# Mutations in a minibinder against a Nitrosomonadales regulator

A phenylalanine on a target helix, accompanied by methionines, gave this binding site a hydrophobic patch among serines and charged residues. The target was a putative transcriptional regulator from Nitrosomonadales, and the binder was a 76-residue miniprotein. All structures and changes in binding were computed, not measured.

Target sequence: MMNVFIVEDSEAMRESLRSMLSEFHTVRIVGYAADEMDAVEQINALLPDVVILDLNLQSGSGVAVLKNIKKRHGEIKVMVLTNCNGELYVDACKRANADYFFDKSFQFMQVREVFWNWEHAGHPDNKLDGRLPC

Starting binder: MARKRGRKLTPKEKAALEARARLFLKIVRRQGAKNVKESDIRAFASVVEYKLGLPGQPSLYEEILQKFKEVAKREQ

Structure prediction before any mutation:
Amino acid sequence: MMNVFIVEDSEAMRESLRSMLSEFHTVRIVGYAADEMDAVEQINALLPDVVILDLNLQSGSGVAVLKNIKKRHGEIKVMVLTNCNGELYVDACKRANADYFFDKSFQFMQVREVFWNWEHAGHPDNKLDGRLPC
Amino acid sequence: MARKRGRKLTPKEKAALEARARLFLKIVRRQGAKNVKESDIRAFASVVEYKLGLPGQPSLYEEILQKFKEVAKREQ
Repeated sequence: MMNVFIVEDSEAMRESLRSMLSEFHTVRIVGYAADEMDAVEQINALLPDVVILDLNLQSGSGVAVLKNIKKRHGEIKVMVLTNCNGELYVDACKRANADYFFDKSFQFMQVREVFWNWEHAGHPDNKLDGRLPC
Repeated sequence: MARKRGRKLTPKEKAALEARARLFLKIVRRQGAKNVKESDIRAFASVVEYKLGLPGQPSLYEEILQKFKEVAKREQ
């Protein structure tokens, strides 16, 4: 069972993520947050396996959430899914050890491909455009 | 309108699209339409295309957007 936490303030986007992930019987969405403080508090309490993270939050910084997760719980996989795709954001996420960086508008379905690869454990995912080096 | 599109949707596929569009519209109304971004609509369209087995159909996004506008208009 893979526990997934969603940091995203759009209910429409959260529902699209839920619907896309519903094909994976081994995936459970354990919670969501719309801002930095709530995200950090819940993630540290729940210790999910994967966080899907928007950088643009109602309050606070998504990059700060990423840094907190990776500093405290480096084993948690962080998949950035955001409209904030400028070079500075990508570089900040690379420096903070995000596992993936995907653009919401054009790479949304690549999120599905990562989960498929994880469920089918032994399939390399290095062909994905949004994979960040470790 | 002379748009390029894939195959015509079956009645069952049209009904499924309509049902999904209505559920999406309920969420949009709850979220506030001003807070819905194009990425939300594209993600919705992508999931619908995937579930219906129609990925890469450029016209399906346009049809989803049109259905969204029609339902929103009637539910004002």

Binder helix 1 initially lay against target S10, E11, A12 and E15, while helix 2 covered target M13, F108 and M109. Below, target residues are labelled as such, and all others belong to the binder. Each mutant was compared with the parent sequence, meaning the best design up to that point.

## Contacts along helices 1 and 2

For the F24Y/R30K mutant, the predicted affinity declined. Y24 rested on target A12 as F24 had, but K30 only grazed target E11, with which R30 had formed a salt bridge. The shorter reach of lysine may explain the loss, although the mutations were not separated.

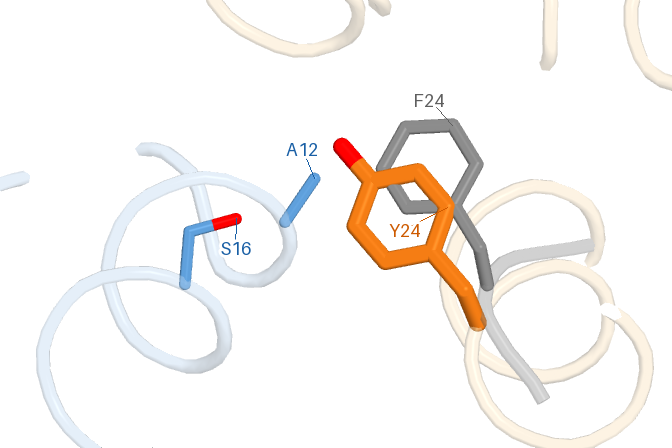
F24Y near target A12 and S16, with the old side chain gray, the new one orange and target residues blue. Dashes in these pictures mark polar contacts in a single prediction; the text follows the consensus of the predictions, so the two can differ.

Predicted binding by A43N/K51N trailed far behind that of the parent sequence. A43 had sat against target M13 and F108, and K51 had hydrogen-bonded to target S22 and the target S19 backbone. The mutant could not be placed reliably, but asparagine was plausibly too polar for the first site or too short for the second.

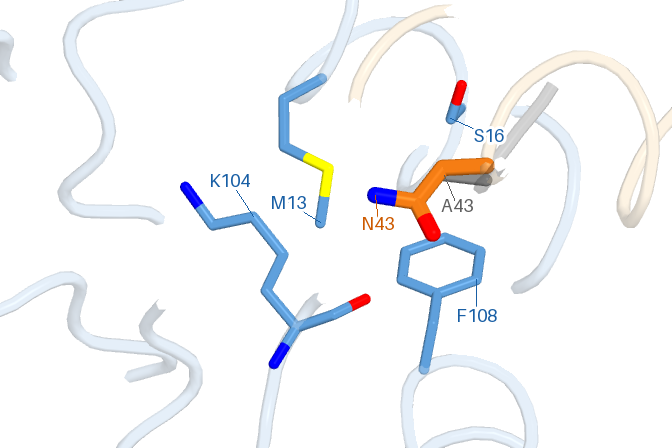
A43N with target M13, S16, K104 and F108.

With D40L/Y50L in place, the modelled binder appeared to underperform the parent sequence severely. D40 had hydrogen-bonded to target S10, and Y50 to target E23 and R112. No dependable pose emerged, perhaps because leucine side chains can form none of these bonds.

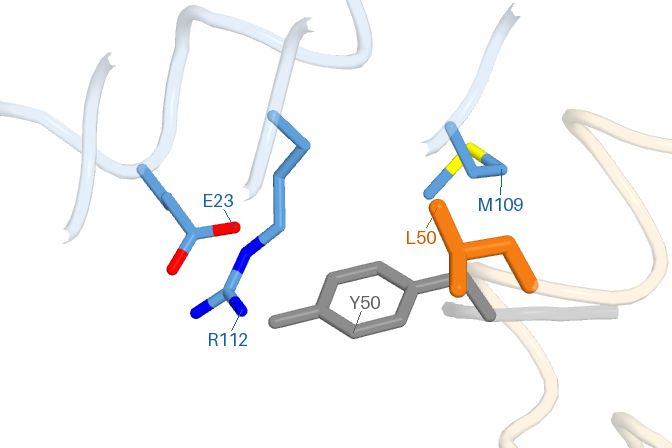
Y50L overlaid on the parent pose, with target E23, M109 and R112.

Versus the parent sequence, L23K/A72V was predicted to bind much better. L23 had lacked a stable contact, whereas K23 lay against target E15 and formed a salt bridge with it. F24 loosened from target A12. Position 72, on helix 3, made no lasting contact in either form, so the new charge pair was the likelier cause. Both mutations were carried forward.

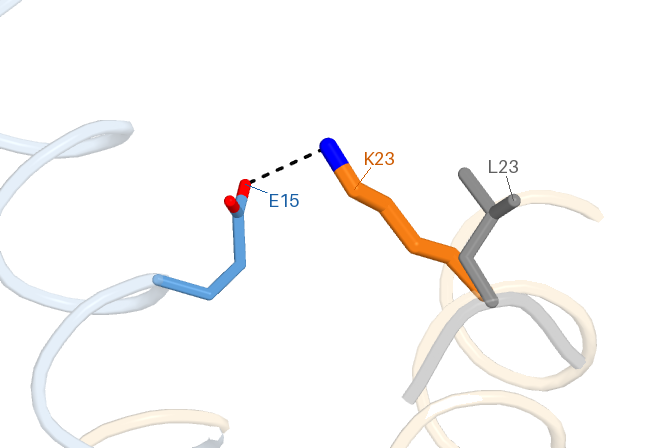
L23K with target E15.

Under I27F/S46L, the computed affinity moved sharply downward. I27 had fitted against target E11, A12 and E15, and S46 against target M109. Both replacements added bulk and may have crowded the interface, though the mutant's pose was too uncertain to show this.

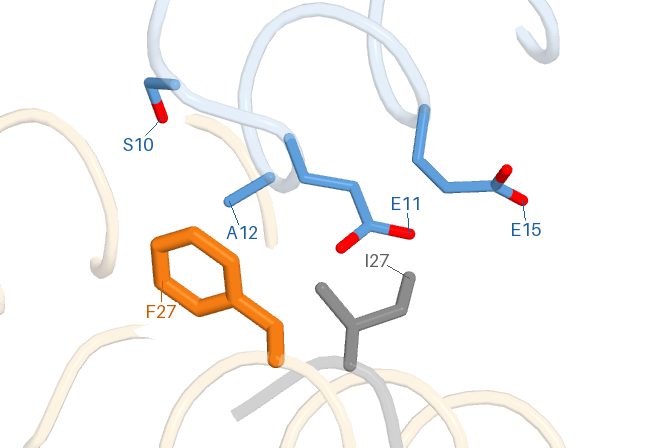
I27F with target S10, E11, A12 and E15.

The F24L/D40M mutant was predicted to be a far weaker binder than the parent sequence. F24 had only brushed target A12, while D40 had leaned on it and hydrogen-bonded to target S10. No reliable pose was found, but this second loss on replacing D40 suggested that its short, polar side chain mattered.

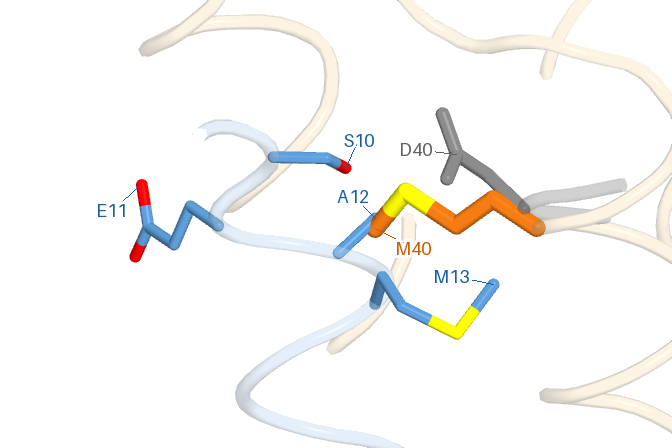
D40M overlaid on the parent pose, with target S10, E11, A12 and M13.

## The target loops

For S39D/K69L, the predicted affinity held steady. Like serine, D39 hydrogen-bonded to target N83 and lay against target K104 and S105. Position 69 made no consistent contact, and R42 lost touch with target F106 at no evident net cost. Neither mutation was kept.

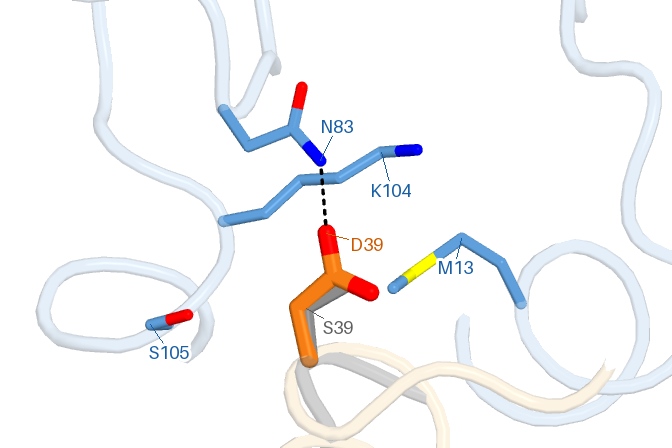
S39D with target M13, N83, K104 and S105.

Modelled binding by R20W/S39K fell far short of that of the parent sequence. K39 still touched target N83 but lost the hydrogen bond and the contacts with target K104 and S105. W20 gave up a marginal contact with target S19, and R42 again left target F106. A long, positive side chain may fit poorly beside target K104, though the tryptophan could also have contributed.

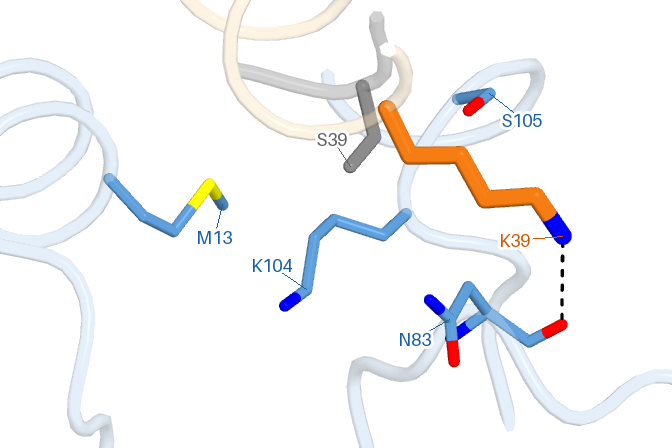
S39K with target M13, N83, K104 and S105.

## The polar edge facing helix 2

With G6N/Y50H in place, the modelled binder appeared to outbind the parent sequence. H50 kept the hydrogen bond to target E23 and the packing against target M109 and R112, but no longer hydrogen-bonded to the latter. F44 gained contact with target A12, while loop position 6 remained without a stable partner. The smaller ring may have let helix 2 settle differently, although the contacts did not clearly explain the gain. Both mutations joined the parent sequence.

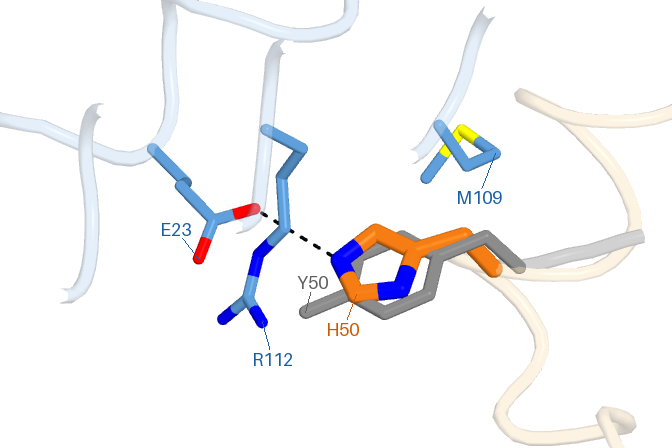
Y50H with target E23, M109 and R112.

Versus this parent sequence, F24K/K51R was predicted to bind much worse. K24 gained hydrogen bonds to target S16 and the target A12 backbone, and R51 traded a bond to target S22 for another to target S19. However, K23 lost its packing and salt bridge with target E15, which may have outweighed the new bonds.

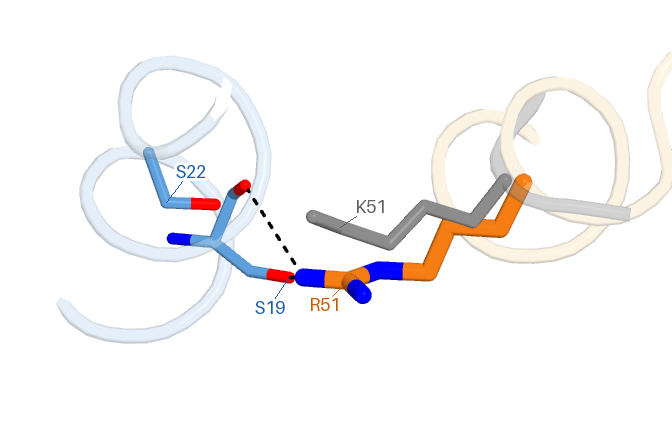
K51R with target S19 and S22.

## The central packing surface

Under I27H/A43L, the expected affinity dropped steeply, and the binder's position became uncertain. Histidine put a polar ring where I27 had met target E11, A12 and E15. Leucine suited target M13 and F108 chemically but, like asparagine earlier, may have overfilled the space occupied by A43.

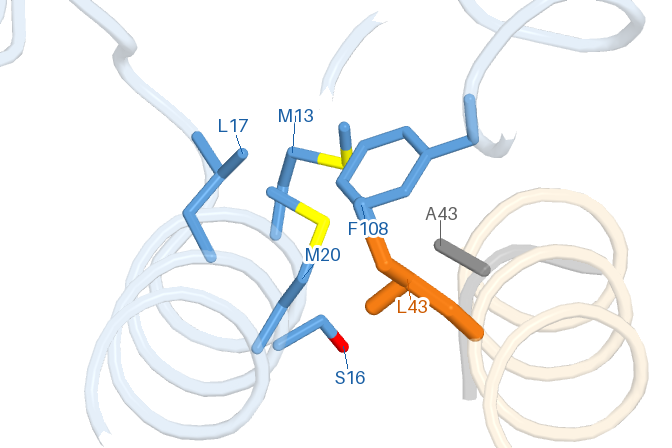
A43L with target M13, S16, L17, M20 and F108.

The K23M/I27Y mutant was computed to be a much weaker binder than the parent sequence. Methionine removed the charge that had paired with target E15, and tyrosine again placed a ring at position 27. Without a trustworthy pose, either explanation remained possible.

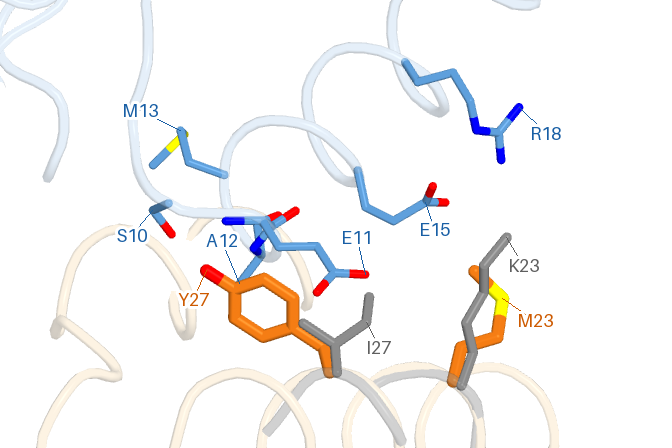
K23M/I27Y overlaid on the parent pose, with target S10, E11, A12, M13, E15 and R18.

For R42M/V47T, the predicted affinity declined. M42 retained contact with target S105 but not target F106, a loss that S39D/K69L had tolerated. T47 touched target S16 and F108 just as valine had. The cost may therefore have come from placing a hydroxyl against the phenyl ring or from removing the arginine's charge.

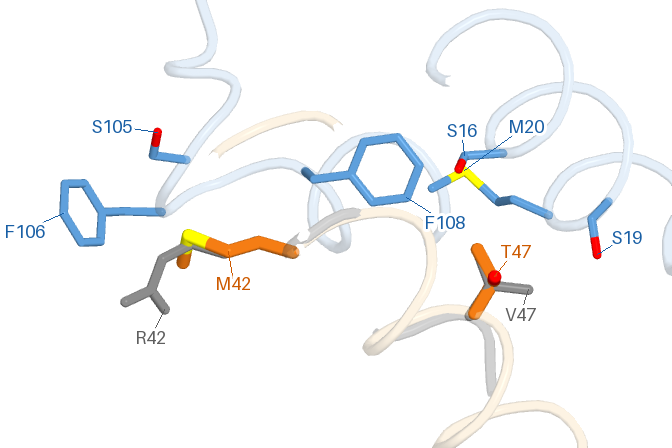
R42M/V47T with target S16, S19, M20, S105, F106 and F108.

## The target segment facing helix 1

Computed binding by F24D/Q31L lagged far behind that of the parent sequence. Q31 had hydrogen-bonded to target S10 and to the backbone of target E11 and A12, which a leucine side chain cannot do. D24 also brought negative charge toward an acidic stretch. The pose was unreliable, leaving both causes tentative.

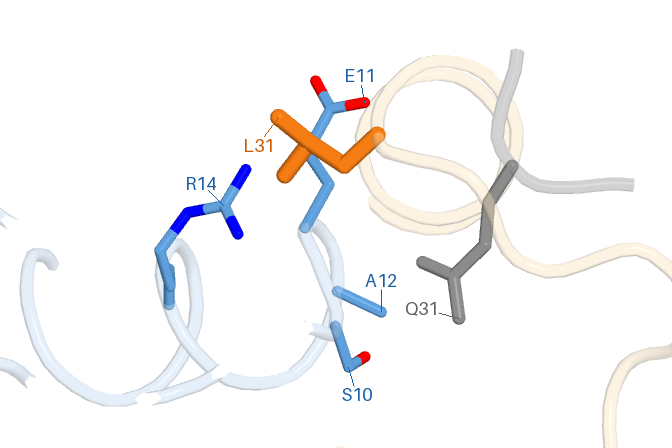
Q31L overlaid on the parent pose, with target S10, E11, A12 and R14.

With Q31L/V47H in place, the binder was predicted to underperform the parent sequence greatly, and no convincing arrangement emerged. The Q31 amide was again missing, and histidine may have been too large or polar for valine's place against target S16 and F108.

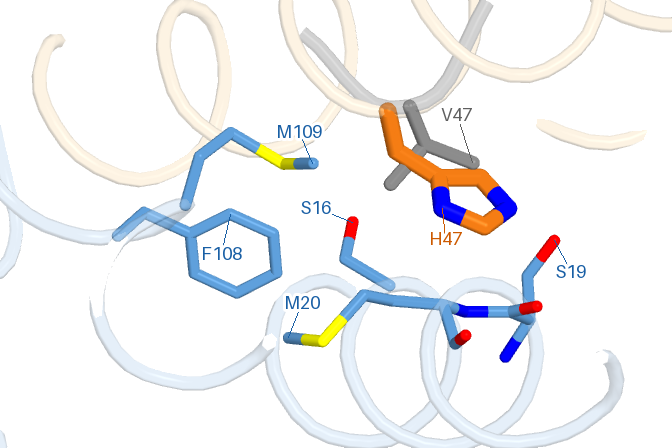
V47H overlaid on the parent pose, with target S16, S19, M20, F108 and M109.

Versus the parent sequence, K23D/V72A was expected to bind far worse. D23 lost contact with target E15, and F44 withdrew from target A12, E15 and S16, although F24 returned to target A12. Repulsion between the acidic side chains was a plausible cause. Position 72 still made no stable contact, but an indirect effect of its reversion could not be excluded.

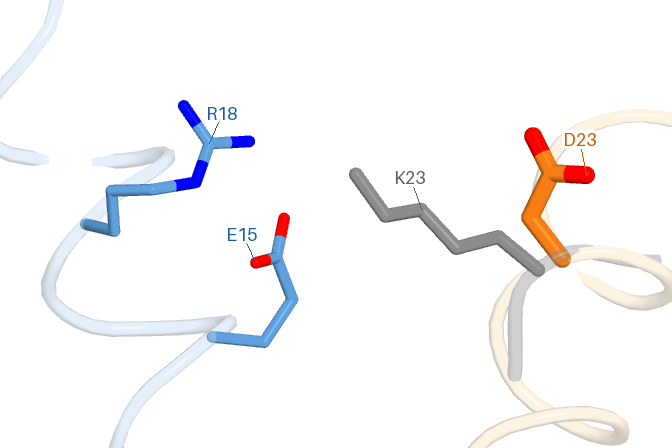
K23D with target E15 and R18.

Under R20K/Q31G, the predicted affinity moved downward. K20 lacked the salt bridge that R20 made with target E15 in the parent sequence, and glycine lost all the Q31 contacts. Packing also shifted: R30 met target E11 and V47 met target M20, while F44 eased off target A12 and E15, and K51 off target S19. The new packing apparently did not offset the losses.

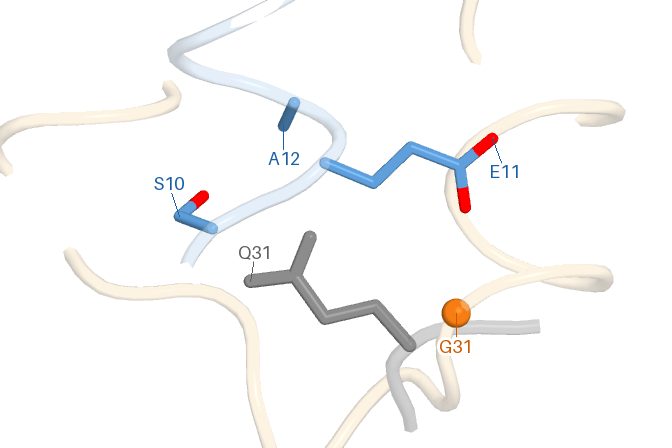
Q31G with target S10, E11 and A12.

## The whole interface

The best design carried G6N/L23K/Y50H/A72V. It was predicted to bind far better than the starting binder, with a confidently modelled interface.

Final binder: MARKRNRKLTPKEKAALEARARKFLKIVRRQGAKNVKESDIRAFASVVEHKLGLPGQPSLYEEILQKFKEVVKREQ

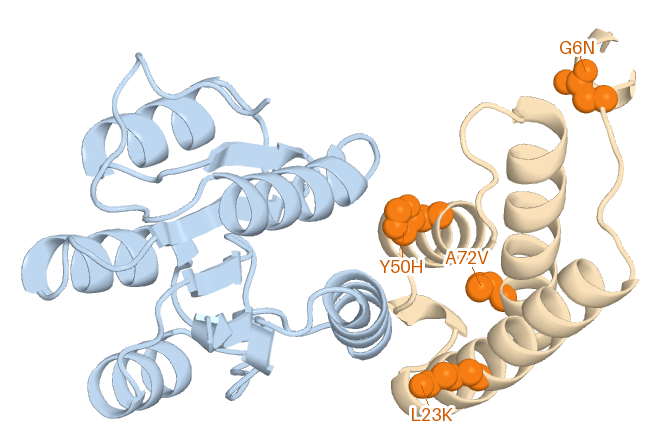
The final complex, with the target pale blue, the binder pale orange and side chains that differ from the start as orange spheres.

On helix 1, the predictions favored positive side chains facing the target's glutamates: R20 and K23 at target E15, despite nearby target R18, and R30 at target E11. They also favored aliphatic I27 for packing and the Q31 amide for hydrogen bonds around target S10.

On helix 2, they favored compact, nonpolar A43 and V47 against target F108, with small S46 beside target M109 and aromatic F44 on target A12. Polar residues flanked these: serine or aspartate at 39 for target N83, D40 for target S10, R42 along target S105 and F106, H50 for target E23 and K51 for target S22.

Because mutations came in pairs, each preference remained an inference. Within that limit, the predictions argued against rings at 27, larger residues at 43 or 46, polar residues at 47, lysine at 39, hydrophobic replacements at 31 or 40, and loss of the positive charge at 23.